Sixteen-Odd Ångströms of Grease and Charge: Worked Problems on a Nanobody InterfaceOne arginine stands out on this target: it sits on a strand, positively charged, beside helices that offer mostly greasy side chains. The problems below ask how a nanobody should meet that mixed surface. (The distance in the title is a figure of speech, not a measurement.)

Target, polyhydroxyalkanoic acid synthase (possibly one domain of it): MSSIDIRHDHSRTPAQARAAIEDAARKLTDRYGIASHWEGDTLRIARAGVDGAINLLPQQVQVTAELGFLLSAMQPMVESEIRRLLAEKLA

Starting nanobody: EVQLVESGGGLVQAGGSLRLSCAASGSIPSYDILGWYRQAPGKQRVVVASILLDDLTGYSNSVKGRFTISRDNAKNTVYLQMNSLKPEDTAVYYCWLFGPSGNLYWGQGTQVTVSS

Modelled complex:
């Protein structure tokens, strides 16, 4: 069982942050088949072997994820990709 | 319906190398992740390595730097090159094939025994 919890501060408006996250989610769906849906200010993210969430906070985005047994070896690379994308999209 | 067949296991001295192969045949389903896990006698299963169809890879800390996972999509085959083998690597190695809808298949395994 592998778990990820990353917090990224930003200076975007809530609407700008939400739009950036929606764009990222769309690309994840197209590329990796990852389903997503909003529950208030939380975007739930799922596919087989992955259960995640992106929480929109006032000046911060928090990404959490749990990777199933078979995907646990991917955690360092997934964390690195998440941090890179957050820095790029929410600089 | 889909069959996964592992090969390349055997007995090897510590410090040696082995190359495992796993070929999928039959009615091959949609998949996007391939990998290996191992199970030593009396131990829980542990993941060894995984690879996405776009060549992103992941390794457990115990094998990183010593093992390399690779694939040949045209042959629906995944490989595991195992270098610098240790007695702790002794286990049955299983390949697996995993799709985004949760379809999961694995083979019967191949034994790797590393003598000291």
């Amino acid at each position: 069982m592998s778990s990820i919890d990353i917090r990224h501060d930003h200076s975007r408006t809530p609407a700008q942050a939400r739009a950036a996250i929606e764009d990222a989610a769309r690309k994840l769906t197209d590329r990796y088949g990852i389903a997503s849906h909003w529950e208030g200010d939380t975007l739930r993210i799922a596919r087989a072997g992955v259960d995640g969430a992106i929480n929109l906070l006032p000046q911060q985005v928090q990404v959490t994820a749990e990777l199933g047994f078979l995907l646990s070896a991917m955690q360092p690379m997934v964390e690195s990709e998440i941090r890179r994308l957050l820095a790029e999209k929410l600089a | 319906e889909v069959q996964l067949v592992e090969s390349g296991g055997g007995l090897v001295q510590a410090g040696g190398s082995l190359r495992l192969s796993c070929a999928a045949s039959g009615s091959i389903p949609s998949y996007d992740i391939l990998g290996w896990y191992r199970q030593a006698p009396g131990k829980q299963r542990v993941v060894v390595a995984s690879i996405l169809l776009d060549d992103l890879t992941g390794y457990s800390n115990s094998v990183k730097g010593r093992f390399t996972i690779s694939r040949d999509n045209a042959k629906n085959t995944v490989y595991l090159q195992m270098n610098s083998l240790k007695p702790e690597d002794t286990a049955v190695y299983y390949c697996w094939l995993f799709g985004p809808s949760g379809n999961l298949y694995w083979g019967q395994g191949t034994q790797v025994t590393v003598s000291s």

Residues are numbered sequentially along each chain, not by an antibody scheme. The arginine is the target's R47. Around it lie A48 and G49, the helical run from F69 to M74, then M77, V78 and E81, and a second patch at D30, R31, Y32 and G33. In the starting model, the binder's D32 forms a salt bridge with R47, D54 forms one with R31, and W96 and L104 rest on L70. All structures and binding effects here are computed; none has been measured. Each mutant is compared with the baseline, the best design so far.

Problem 1. Y31 sits in the binder's CDR1 and makes no steady contact with the target. If I introduce Y31L, does predicted binding go down? Solution. No, it goes up, and L31 joins the baseline. L31 lies against the target's Y32, and its backbone hydrogen-bonds to R47. Elsewhere, the binder's D32 loses its salt bridge with R47, while D55 replaces D54 as the partner of R31. A plausible reason is that leucine gives Y32 a nonpolar surface to rest on.

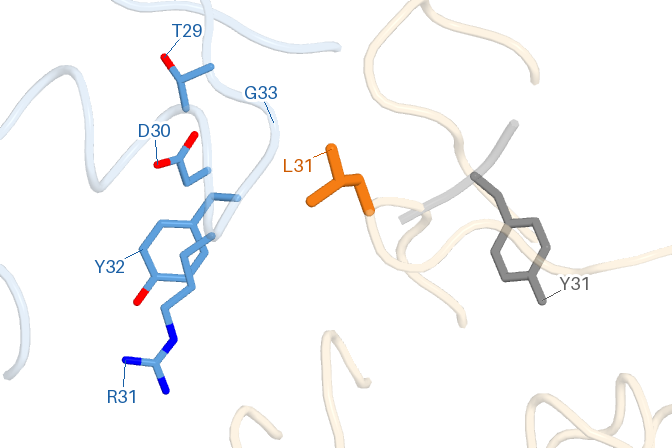
Close-up of Y31L, with the old side chain gray, the new one orange and target residues including R31, Y32 and G33 blue. The close-ups each come from a single predicted structure, whose polar contacts are dashed; only those that persist from model to model count as bonds in the text.

Problem 2. In CDR2, the baseline's S50 touches the target's M74, and D55 holds R31 through a salt bridge. Categorise the double mutant S50G and D55L by modelled effect: affinity-enhancing, affinity-reducing, or affinity-neutral. Solution. Strongly affinity-reducing, so both mutations are dropped. The model finds no reliable placement, so there are no new contacts to read. Leucine cannot keep the charge pairing with R31, which may contribute, but the two mutations are not separated.

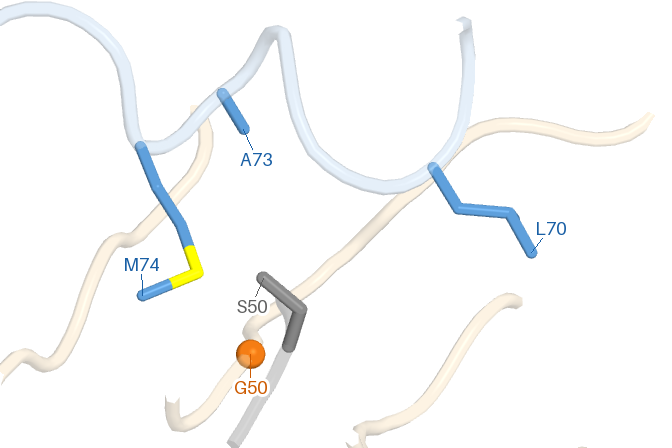
Close-up of S50G, with the target's L70, A73 and M74.

Problem 3. P100, in CDR3, lies against the target's G33 and R47 and shares a backbone-to-backbone hydrogen bond with A48. Is the predicted effect of P100L on affinity positive, negative, or null? Solution. Null, or close to it, and the baseline keeps P100. L100 still rests on R47 but loses G33 and the bond with A48, and F98 loses its backbone hydrogen bond to R47. Perhaps leucine's greasy contact makes up for what is lost.

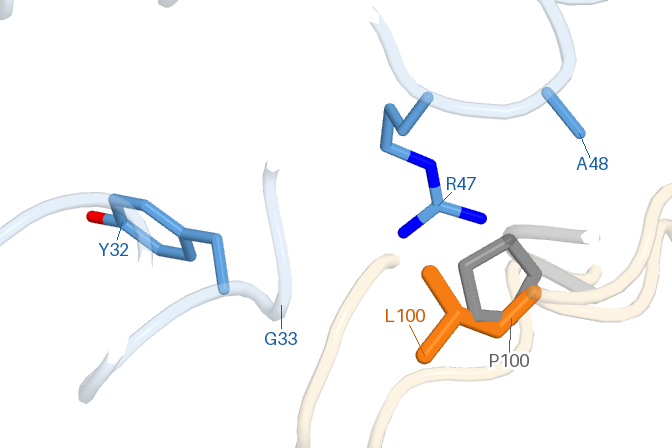
Close-up of P100L, with the target's Y32, G33, R47 and A48.

Problem 4. Y59, late in CDR2, only grazes the target's A73. Does Y59K confer improved recognition of the target, according to the model? Solution. No, predicted recognition worsens, and Y59 stays. K59 grazes A73 just as the tyrosine did, so the contacts do not explain the loss. One possibility is that a charged side chain suits this spot beside a small nonpolar residue less well than an aromatic one.

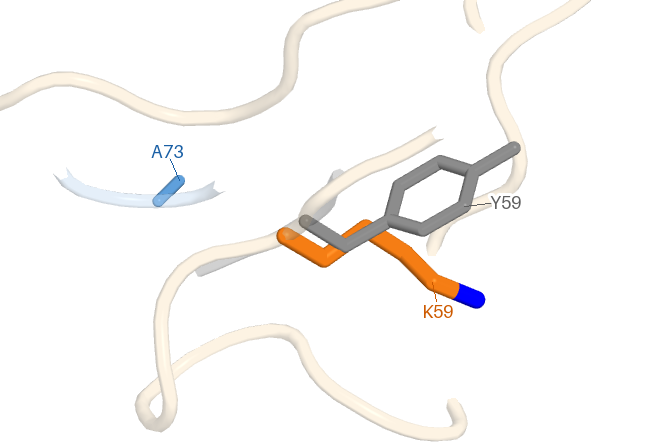
Close-up of Y59K, with the target's A73.

Problem 5. F98, in CDR3, covers the target's A48 and G49, and its backbone hydrogen-bonds to R47. F98D: keep or toss, by expected binding? Solution. Toss; predicted binding worsens. D98 keeps the backbone bond to R47 but loses the contact with A48 and G49, and the salt bridge between the binder's D55 and R31 disappears too. The likely reason is that a small, charged side chain cannot replace phenylalanine's nonpolar surface.

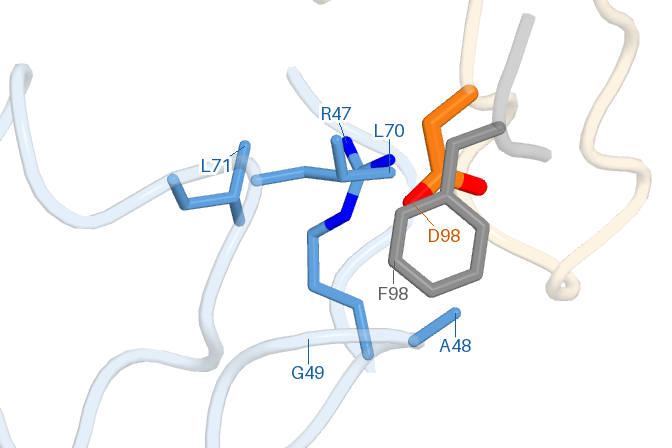
Close-up of F98D, with target residues including R47, A48, G49 and L71.

Problem 6. Three baseline residues change together: I33 in CDR1, which touches the target's R47 and L71; S50, which touches M74; and F98, which covers A48 and G49. If I introduce I33E, S50L and F98V, does modelled binding go down? Solution. Yes, it drops sharply, and none of the three is kept. No dependable pose emerges, so the new contacts are unknown. Glutamate would put a charge where isoleucine met L71, a reasonable suspect, but the mutant cannot assign blame.

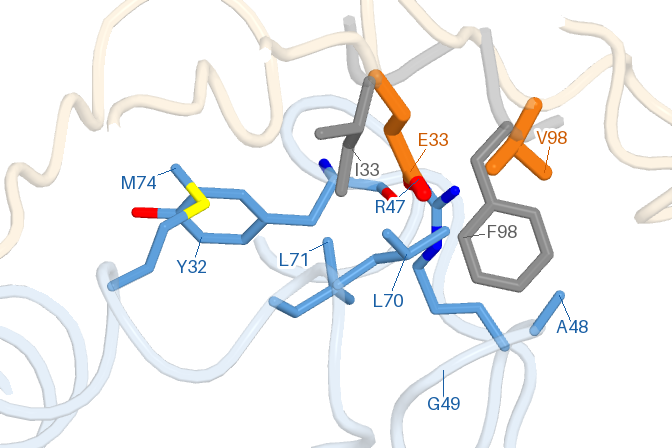
Close-up of F98V and I33E laid onto the earlier design's pose, with target residues including R47, A48, L71 and M74.

Problem 7. G58, in CDR2, comes only lightly near the target's A73 and M74. Categorise G58T by predicted effect: affinity-enhancing, affinity-reducing, or affinity-neutral. Solution. Affinity-reducing, by a wide margin, so G58 remains. The model no longer places the binder with confidence, and the contacts cannot say why. Glycine has no side chain, so the added bulk may simply not fit.

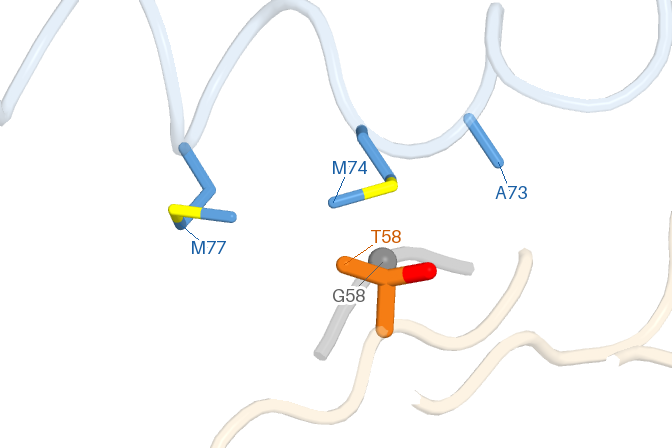
Close-up of G58T, with the target's A73, M74 and M77.

Problem 8. The same G58 changes again, now alongside L104, a CDR3 residue resting on the target's L70. Is the computed effect of G58I with L104K on affinity positive, negative, or null? Solution. Negative, and heavily so; the baseline is unchanged. Again no trustworthy pose is available. Bulk at 58 and a charge facing L70 both look unfavorable, but this mutant does not show how much each matters.

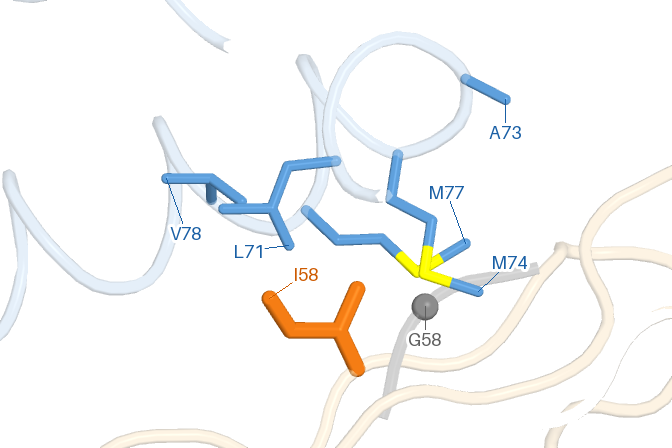
Close-up of G58I, with target residues including L71, A73, M74 and M77.

Problem 9. S50 touches the target's M74 from CDR2. Does S50L, on its own, confer improved recognition in the model? Solution. No, predicted recognition worsens, and S50 stays. L50 reaches both L71 and M74, yet the binder's W96 loses its contact with L71. The larger leucine may be taking space that the tryptophan used.

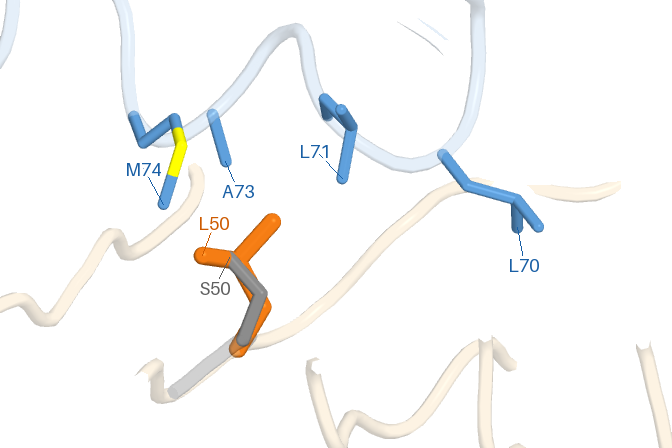
Close-up of S50L, with the target's L70, L71, A73 and M74.

Problem 10. L56, in CDR2, rests on the target's Y32 and M77, while G102, in CDR3, just reaches A48. L56F with G102S: keep or toss, by predicted binding? Solution. Keep; predicted binding improves, and both mutations enter the baseline. F56 still meets Y32 and M77 and now also reaches M74, V78 and E81. S102 touches A48 as lightly as before, and F98 gains L71. The broader aromatic ring probably helps, though the pair was not tested apart.

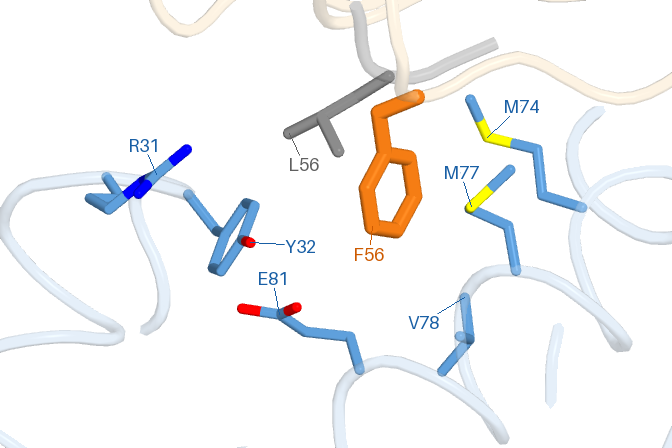
Close-up of L56F, with target residues including Y32, M74, M77, V78 and E81.

Problem 11. F98 now lies against the target's A48, G49 and L71, with its backbone still bonded to R47. If I introduce F98L, does expected binding go down? Solution. No, it goes up, and L98 becomes part of the baseline. L98 keeps A48, L71 and the backbone bond, giving up only G49, while the binder's I33 loses M74. The contacts show no clear gain; perhaps the smaller nonpolar side chain fits more comfortably.

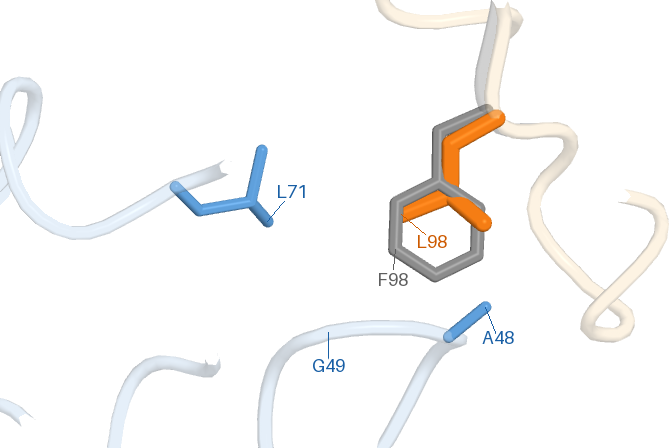
Close-up of F98L, with the target's A48, G49 and L71.

Problem 12. G58 is still the glycine lightly touching the target's A73 and M74. Categorise G58P by modelled effect: affinity-enhancing, affinity-reducing, or affinity-neutral. Solution. Affinity-reducing, and severely; G58 is retained. The pose is again too uncertain to read. Like threonine and isoleucine before it, proline adds bulk where glycine has none, which may be the common difficulty.

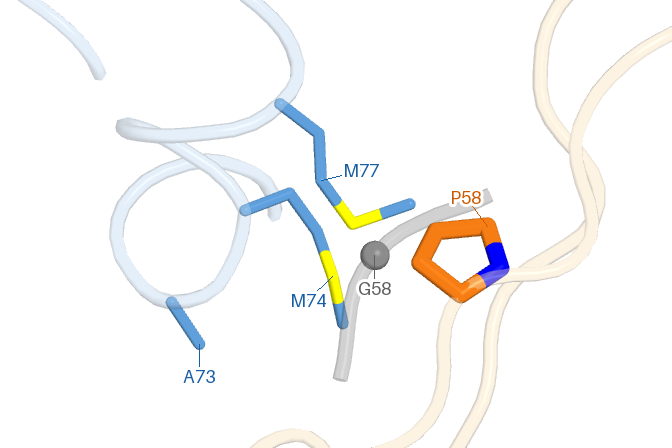
Close-up of G58P, with the target's A73, M74 and M77.

Problem 13. L52, in CDR2, lies on the target's Y32; L98 covers A48 and L71; and G99, in CDR3, skims R47 and A48. Is the predicted effect of L52V, L98N and G99F together positive, negative, or null? Solution. Negative, by a large margin, and all three are discarded. This happens despite new contacts: V52 adds M74, the N98 side chain hydrogen-bonds to R47 and to the backbone of A48, and the binder's S50 bonds to the backbone of L70. However, N98 loses L71 and F56 loses V78. Polar asparagine may be a poor substitute for leucine here, but the mutations remain entangled.

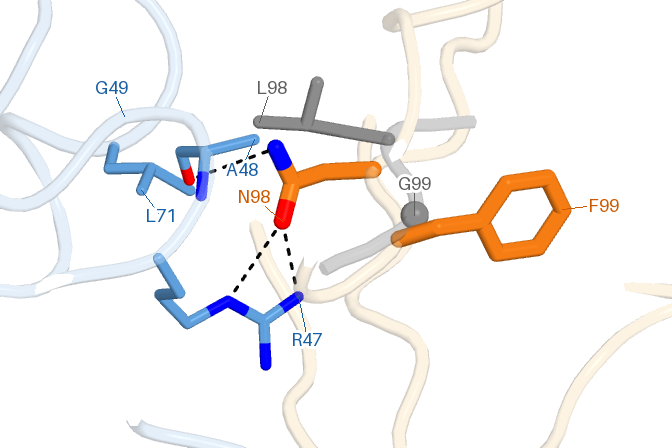
Close-up of L98N and G99F, with the target's R47, A48, G49 and L71.

Problem 14. L31 rests on the target's Y32 and G33 with a backbone bond to R47, W96 in CDR3 covers L70 and L71, and P100 pairs backbone to backbone with A48. Does the triple mutant L31Y, W96F and P100M confer improved recognition in the model? Solution. No, predicted recognition worsens greatly, and the baseline stands. Y31 keeps its earlier contacts and adds a side-chain bond to the backbone of D30; M100 gains G33 and R47; the binder's Y59 gains a backbone pairing with A73. Against that, F96 loses L71. The smaller aromatic ring may cover less of the helix, though no single mutation can be blamed.

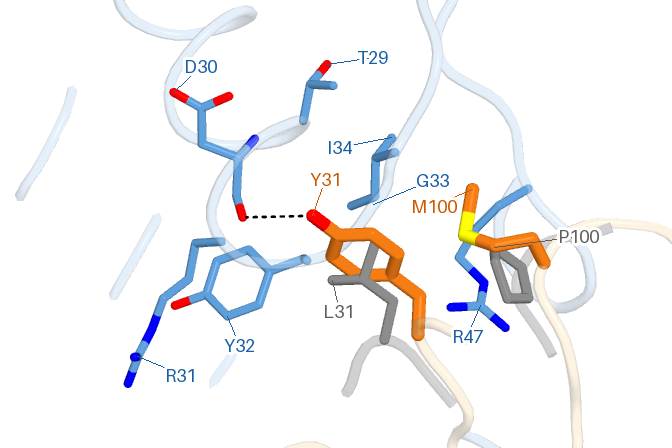
Close-up of L31Y and P100M, with target residues including D30, Y32, G33 and R47.

Problem 15. G99 skims the target's R47 and A48. G99D: keep or toss, by computed binding? Solution. Toss; predicted binding worsens, and G99 stays. D99 touches the same two residues just as lightly, and no salt bridge with R47 appears despite the opposite charges. The contacts leave the loss unexplained.

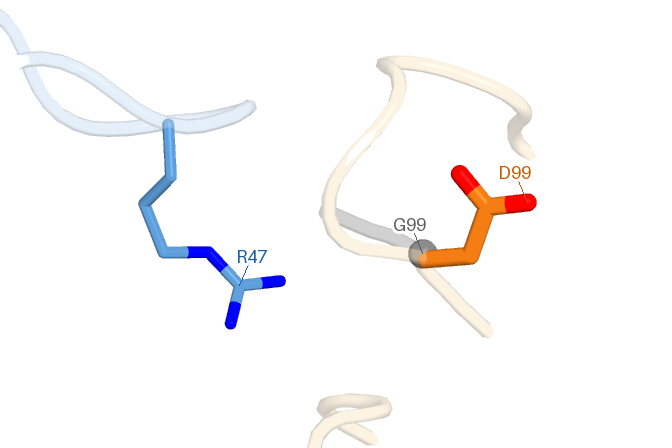
Close-up of G99D, with the target's R47.

Problem 16. S30, in CDR1, and D54, in CDR2, make no steady contact with the target, while P100 pairs with the backbone of A48. If I introduce S30R, D54E and P100L, does predicted binding go down? Solution. No, it goes up, and all three mutations are adopted. R30 lightly touches D30 and R31, E54 still has no steady contact, and L100 lies on R47 but loses the A48 pairing. L31 also loses G33, and L98 its backbone bond to R47. The listed contacts do not account for the gain, and the three mutations were not separated.

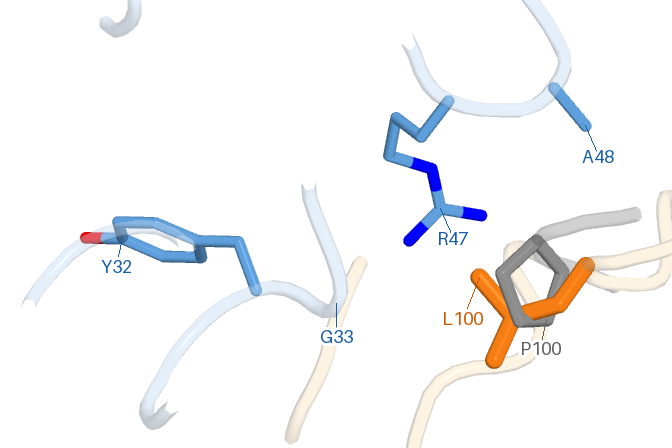
Close-up of P100L, with the target's Y32, G33, R47 and A48.

The best design overall is this last baseline, carrying Y31L, L56F, G102S, F98L, S30R, D54E and P100L. It is predicted to bind far better than the start, with a confidently modelled interface.

Best design: EVQLVESGGGLVQAGGSLRLSCAASGSIPRLDILGWYRQAPGKQRVVVASILLEDFTGYSNSVKGRFTISRDNAKNTVYLQMNSLKPEDTAVYYCWLLGLSSNLYWGQGTQVTVSS

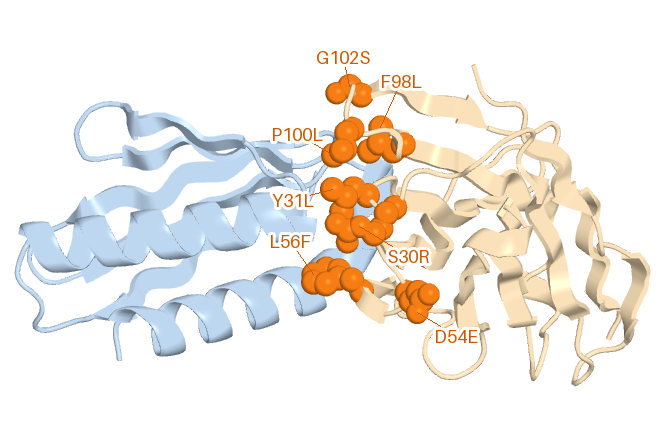
The whole final complex, target pale blue and binder pale orange, with side chains that differ from the start as orange spheres.

What does this target want from a binder? The predictions favor a mostly nonpolar face. Position 31 prefers leucine to tyrosine, beside the target's Y32. Position 56 appears to suit phenylalanine, which spans Y32, M74, M77, V78 and E81, although that change came with G102S. Position 98 favors leucine over phenylalanine, and aspartate does worse; valine and asparagine failed only in combinations. W96 and L104 cover L70 in the final model, and swaps there also failed only in company, so keeping them is the cautious choice.

Size matters as much as grease. Position 50 favors serine over leucine, even though leucine makes more contacts itself. Position 58 favors glycine: threonine and proline each do badly alone, as does isoleucine alongside L104K. Y59 is better left alone than turned into lysine, and G99 better left than turned into aspartate. Position 100 accepts proline or leucine about equally when tested alone; leucine's place in the final design rests on a combined change.

Finally, a charged target residue does not always demand a charged partner. The final interface meets R47 through I33, L100 and the backbone of L31, with no salt bridge listed. The predictions favor covering the greasy helix, leaving tight spots small, and being wary of new charges at positions 59, 98 and 99.